Designing a nanobody against a tyrosine recombinase, one mutation at a time

The target is a tyrosine recombinase from Enterobacterales, possibly a single domain of it. These enzymes cut and rejoin DNA. The binder is a nanobody, which has to grip a surface made mostly of helices. That surface poses a mixed chemical problem. Its middle is greasy, with Leu16, Val17, Cys29, Trp33, Ile78 and Val82, while charged residues such as Glu9, Lys20, Glu26 and Glu81 sit among and around them. A good binder must cover the first group without leaving the second poorly matched.

The structures and the effects on binding described here all come from a structure prediction model's assessment of the interface; none was measured.

Target sequence: MPNRRYLTESEVHRLLVAAKQGRNPERDCCLIWMCYIHGCRVSEISHWRLSDVDFASECIYIHRLKNGFSTIHPLYPIEKEVLFSWIAKRSSYKNAESDWVFLSRNGNRISRQVMTPTY

Starting nanobody: QVQLVESGGGSVQPGESLRLSCQASGRDSFIYAMAWYRQAPGKQRELVARIILGVFEFYGDSAWGRFTISRDNTRNTVYLQMTSLNVEDTAVYYCNGKVLKENDGYPIETYWGRGTQVTVSS

In the starting model, the nanobody's first two loops, CDR1 and CDR2, cover most of the greasy patch, and Arg50 forms a salt bridge with the target's Glu81. CDR3 reaches toward the target's Arg5, Trp33 and Tyr76. Each candidate below changes the best design so far.

1. The first candidate combined Phe30Tyr in CDR1 + Val55Glu in CDR2, with a large predicted loss. Phe30 had packed against the target's Glu9, Val12, His13, Leu16 and Trp33, and Val55 against Lys20 and Cys29. The model could no longer place the new side chains with confidence. Both mutations add polarity to largely greasy contacts, which may be the problem, but the pair cannot be separated. The starting design was kept.

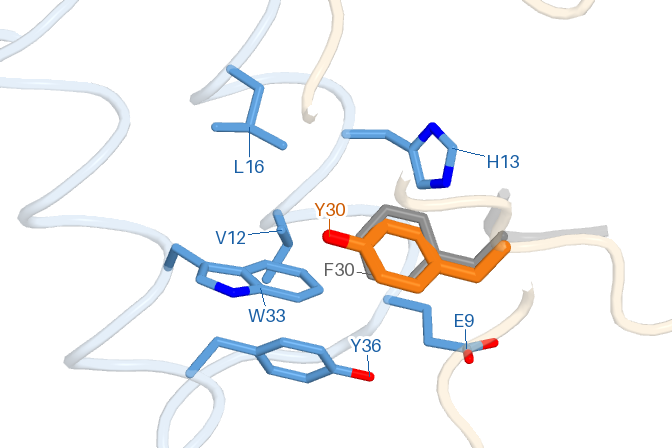
Phe30Tyr laid onto the earlier design's pose, with the old side chain in gray, the new one in orange, and target residues including Glu9, His13, Leu16 and Trp33 in blue. These views use one predicted model apiece and draw its polar contacts as dashes; only those that persist from model to model count as bonds in the text.

2. Next came Gly54Leu in CDR2 + Glu102Arg in CDR3, and the pair is predicted to improve binding. Gly54 had offered only a backbone hydrogen bond to the target's Lys20; Leu54 packed against Leu16 and Val17 instead. Glu102 gave up its salt bridge with Arg5, and Arg102 found no steady partner. The framework residue Asn73 now hydrogen-bonded to Lys20. The added greasy contact plausibly helped, though neither mutation was tested alone. Both were carried forward.

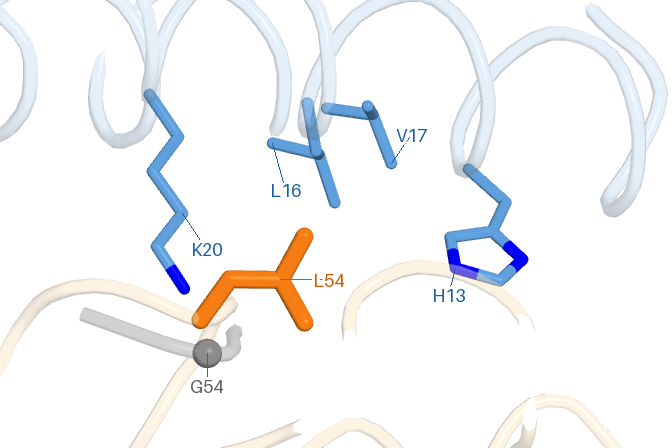
Gly54Leu beside the target's His13, Leu16, Val17 and Lys20.

3. Arg50Gly, in CDR2, is predicted to impair binding. Arg50 had held the target's Glu81 in a salt bridge, and glycine has no side chain to replace it. CDR3 made some new contacts: Arg102 hydrogen-bonded to the backbone of Tyr36 and packed against that residue, while Tyr106 reached Ile37. These evidently did not make up for the lost charge pairing, the likeliest cause of the decline. Arg50 stayed.

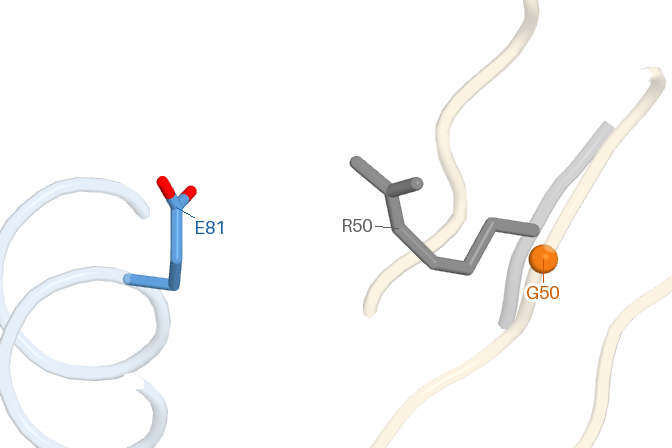
Arg50Gly and the target's Glu81.

4. Asp28Asn in CDR1 + Phe58Arg in CDR2 is predicted to be neutral. Residue 28 made only slight contact with the target's Glu9 before and after. Phe58 had packed against Ser85, whereas Arg58 formed a salt bridge with Glu81, a natural match of charges. Leu100 and Tyr106 also gained contacts with Ile37. Why these additions brought no net gain is not clear from the contacts. Neither mutation was kept.

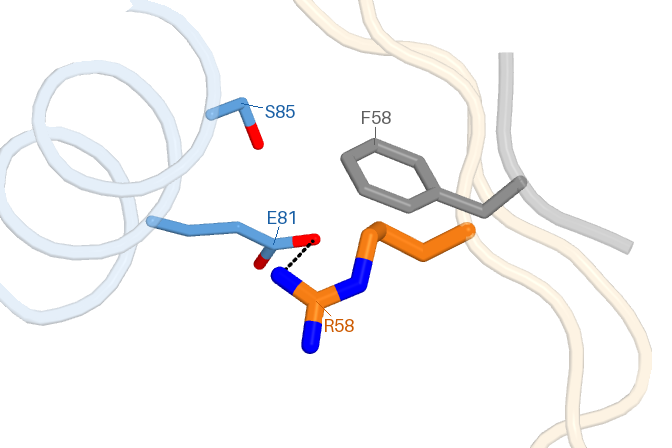
Phe58Arg near the target's Glu81 and Ser85.

5. Ile31His in CDR1 + Phe58Arg in CDR2 is predicted to stabilize the complex. Position 31 had no steady contact with the target in either form. Arg58 gave up the packing on Ser85 and this time only grazed Glu81, while the backbone of Phe30 gained a hydrogen bond to Glu9. A positive charge near Glu81 may help, but the contacts do not show which mutation mattered. Both joined the best design so far.

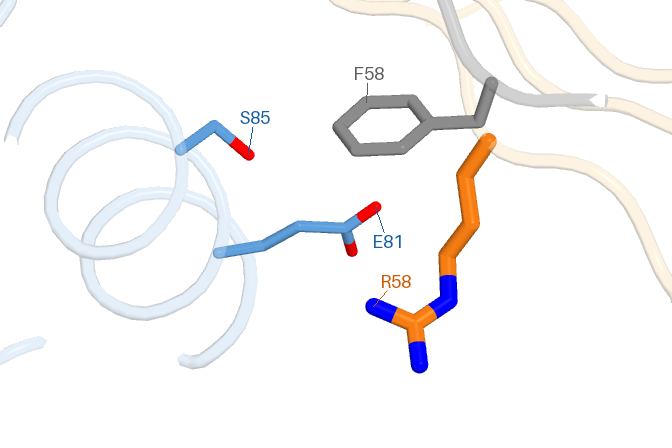
Phe58Arg, as paired with Ile31His, near the target's Glu81 and Ser85.

6. Asp104Asn, in CDR3, is predicted to make no real difference. Neither the aspartate nor the asparagine had a steady contact with the target. The mutation removes a negative charge while keeping a similar size, and at a position this detached from the interface a small effect is unsurprising. Asp104 was retained.

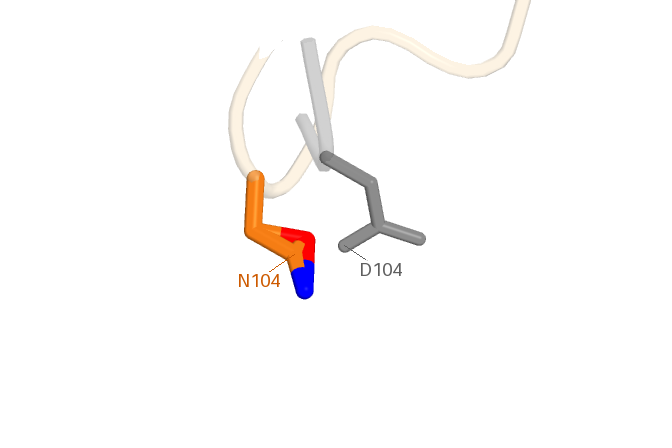
Asp104Asn, with no target residue close enough to be drawn.

7. Tyr106Phe, in CDR3, is predicted to be strongly deleterious. The mutation removes a single hydroxyl group. Tyr106 had packed against the target's Tyr76; Phe106 packed against Tyr36, Ile37 and Tyr76, nominally more. Elsewhere, though, Arg50 lost its salt bridge with Glu81, and Ile52 lost its packing on Ile78 and Val82. The tyrosine's polar hydroxyl may therefore help keep the wider arrangement in place. Tyr106 remained.

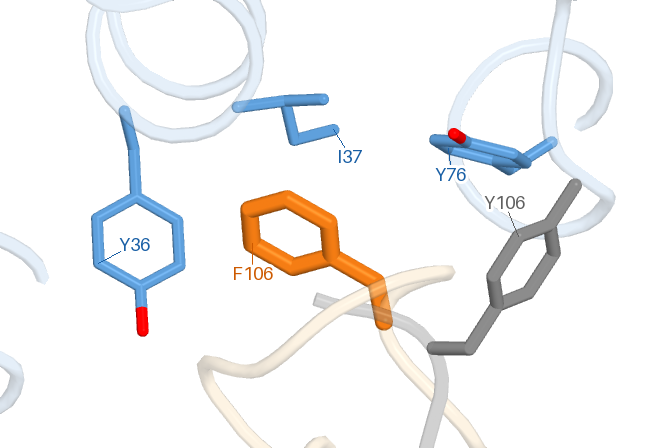
Tyr106Phe with the target's Tyr36, Ile37 and Tyr76.

8. With Ile52Thr in CDR2 + Tyr106Val in CDR3, the model again gave a large predicted loss. Ile52 had packed against the target's Ile78, Glu81 and Val82, and Tyr106 against Tyr76. Neither replacement could be placed reliably. Threonine is more polar than isoleucine, and valine lacks tyrosine's aromatic ring, so both contacts probably weakened, but their shares of the damage are unknown. The pair was dropped.

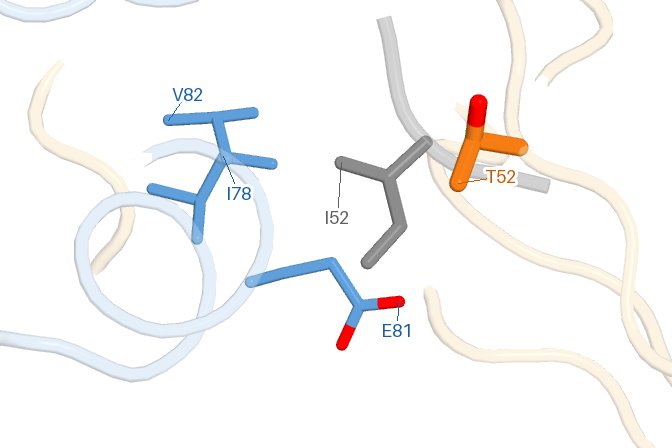
Ile52Thr beside the target's Ile78, Glu81 and Val82.

9. Leu100Trp, in CDR3, is predicted to improve binding. Leu100 already packed against the target's Trp33, Tyr36 and Ile37. Trp100 kept all three and added Tyr76, which neighboring Pro107 now touched as well. A larger aromatic side chain can cover more of this ring-rich surface, which is a reasonable explanation for a mutation tested by itself. Trp100 was carried forward.

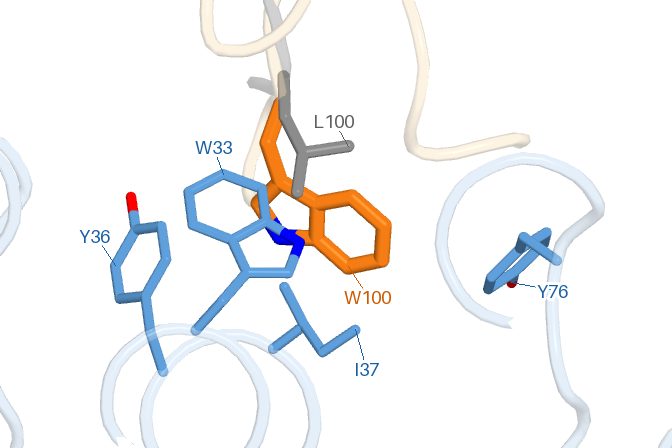
Leu100Trp among the target's Trp33, Tyr36, Ile37 and Tyr76.

10. Arg50Leu + Phe56Ile, both in CDR2, left predicted binding about unchanged. Leu50 lost the salt bridge with the target's Glu81 and the packing on Ile78. Ile56 kept Val82 and Ser85 but exchanged Glu26 for Cys29. Meanwhile, Arg58 formed a salt bridge with Glu81, and Val55 reached Pro25 and Glu26. Arg58 may have stood in for the missing charge of Arg50. The best design so far kept its original residues.

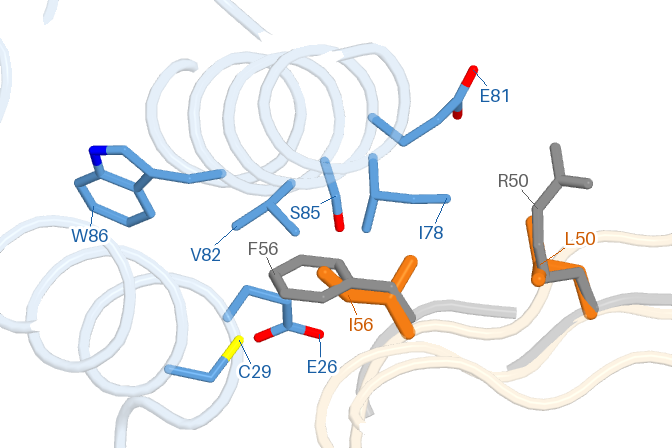
Arg50Leu and Phe56Ile, with target residues including Glu26, Cys29, Ile78, Glu81 and Val82.

11. Arg58Tyr, in CDR2, brought a large predicted loss. Arg58 had made only light contact with the target's Glu81, and Tyr58 made no steady contact at all. Losing a positive charge close to an acidic residue is a plausible part of the explanation, but so slight a change in contacts does not account for the size of the effect. Arg58 stayed in place.

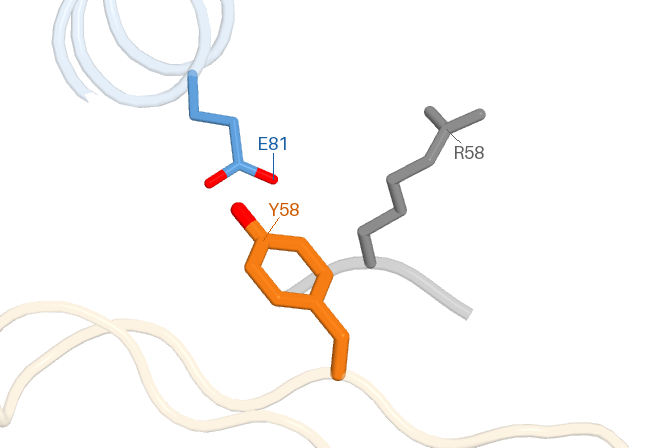
Arg58Tyr near the target's Glu81.

12. The pair Ile52Arg in CDR2 + Arg102Asn in CDR3 is predicted to destabilize the complex severely. Ile52 had packed against the target's Ile78, Glu81 and Val82, while Arg102 only brushed Tyr36. Neither new side chain had a dependable position in the model. Putting a charge against Ile78 and Val82 is a likely liability, even with Glu81 nearby, though Arg102Asn may have contributed. Both were set aside.

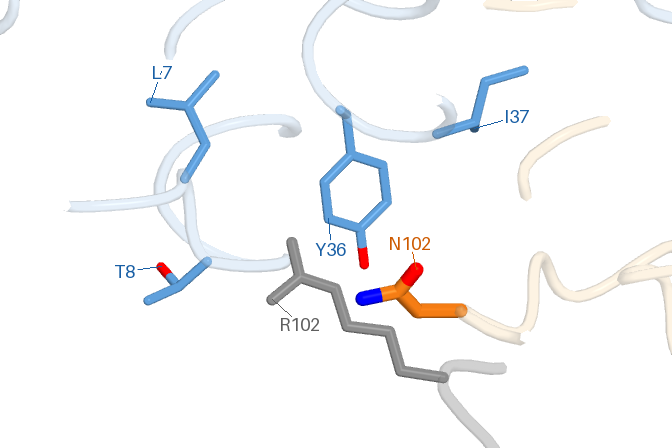
Arg102Asn laid onto the earlier design's pose, near the target's Leu7, Thr8, Tyr36 and Ile37.

13. Phe30Met in CDR1 + Phe56Pro in CDR2 is predicted to be highly deleterious. Phe30 had packed against the target's Glu9, His13 and Leu16, with its backbone hydrogen-bonded to Glu9; Phe56 had covered Glu26, Val82 and Ser85. The variant's placement was too uncertain to read new contacts. Both mutations remove an aromatic ring, a possible common cause, but the blame cannot be divided. Both phenylalanines were kept.

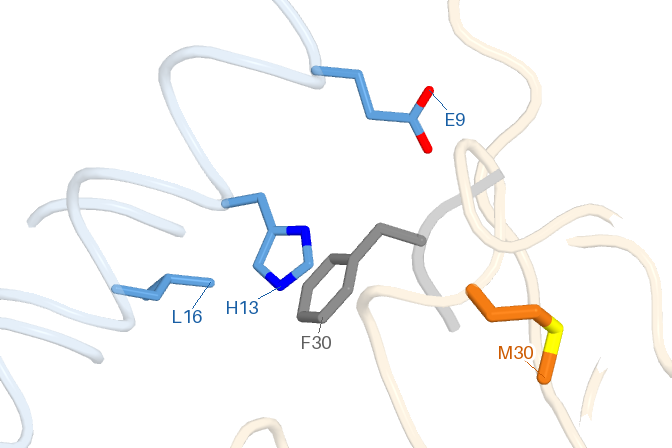
Phe30Met laid onto the earlier design's pose, beside the target's Glu9, His13 and Leu16.

14. Tyr32Phe in CDR1 + Leu53Phe in CDR2 also led to a large predicted loss. Phe32 kept the tyrosine's contacts with the target's Trp33 and Ile78. Phe53 still met Leu16 and Trp33 but lost Cys29 and Val82, and Asn73 lost its contacts with Lys20. The bulkier ring may suit position 53 less well than leucine, although the missing hydroxyl at position 32 could also matter. Neither was adopted.

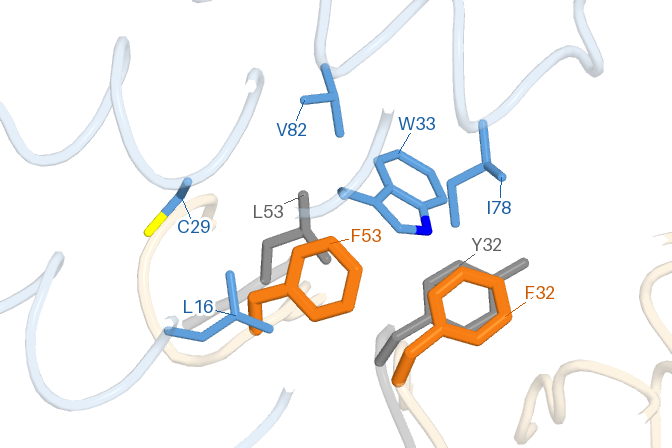
Tyr32Phe and Leu53Phe with the target's Leu16, Cys29, Trp33, Ile78 and Val82.

15. For Phe30Val in CDR1 + Tyr106Asn in CDR3, binding is predicted to be much weaker. Val30 retained packing only on the target's Glu9, losing His13, Leu16 and the backbone hydrogen bond. Asn106 no longer touched Tyr76. Both replacements are smaller and lack an aromatic ring, which fits the lost contacts, but their effects cannot be told apart. The best design so far did not change.

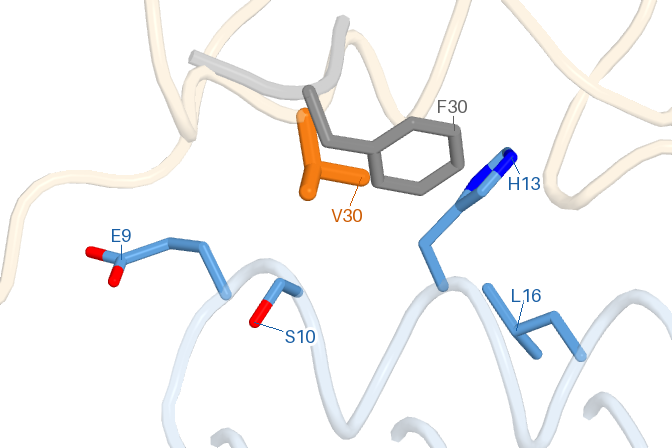
Phe30Val near the target's Glu9, Ser10, His13 and Leu16.

16. Tyr32Met in CDR1 + Arg102His in CDR3 is predicted to be neutral. Met32 packed against the target's Trp33 and Ile78, just as Tyr32 had, and His102 turned a light touch on Tyr36 into proper packing. Methionine is large and greasy enough to cover the same patch, which may be why the exchange was tolerated. With no clear gain, neither mutation was carried forward.

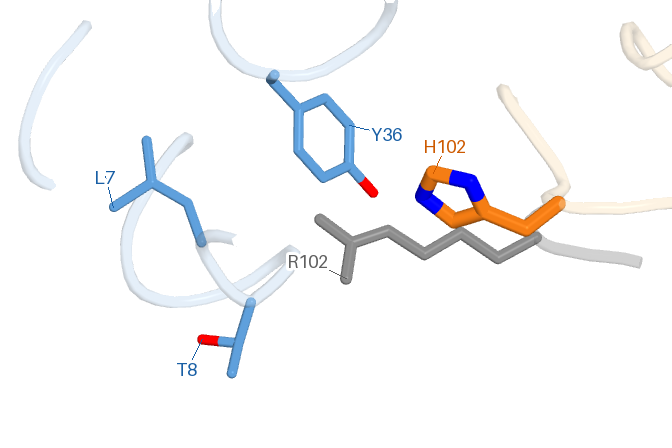
Arg102His near the target's Leu7, Thr8 and Tyr36.

The best design overall is therefore the one reached with Leu100Trp. It also carries Ile31His, Gly54Leu, Phe58Arg and Glu102Arg, and it has a large predicted gain over the starting nanobody.

Best design: QVQLVESGGGSVQPGESLRLSCQASGRDSFHYAMAWYRQAPGKQRELVARIILLVFERYGDSAWGRFTISRDNTRNTVYLQMTSLNVEDTAVYYCNGKVWKRNDGYPIETYWGRGTQVTVSS

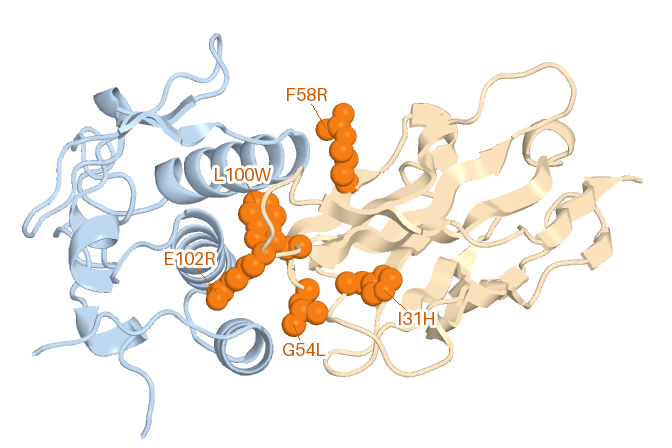
The whole complex, with the target in pale blue, the nanobody in pale orange, and the side chains that differ from the start as orange spheres.

What does this target want from a binder? The predictions favor a greasy core with well-placed charge beside it. At position 30, they favor phenylalanine against Glu9, His13 and Leu16: tyrosine, methionine and valine all appeared in strongly weakened candidates, though always with a second mutation. Position 52 calls for a greasy side chain such as isoleucine against Ile78 and Val82; threonine and arginine both came with large losses, again in pairs. Leucine looks suitable at 53 and 54, and valine at 55, where glutamate is best avoided.

In CDR3, tryptophan at 100 suits the cluster of Trp33, Tyr36, Ile37 and Tyr76. Tyrosine at 106 deserves particular care, since removing its hydroxyl alone was predicted to be costly.

Glu81 favors a positive charge nearby. Arg50 provides one, and losing it to glycine hurt; leucine was tolerated later, with Arg58 present and Phe56Ile alongside. Arg58 itself should not become tyrosine.

Other positions look more forgiving. Methionine at 32, isoleucine at 56 and histidine at 102 were tolerated in the pairs tried, and asparagine at 104 was tolerated alone. Proline at 56 and asparagine at 102 remain doubtful, because each was tested only beside another suspect mutation. The broad advice is to preserve the greasy and aromatic contacts, keep positive charge near Glu81, and avoid placing polar or charged groups against the core.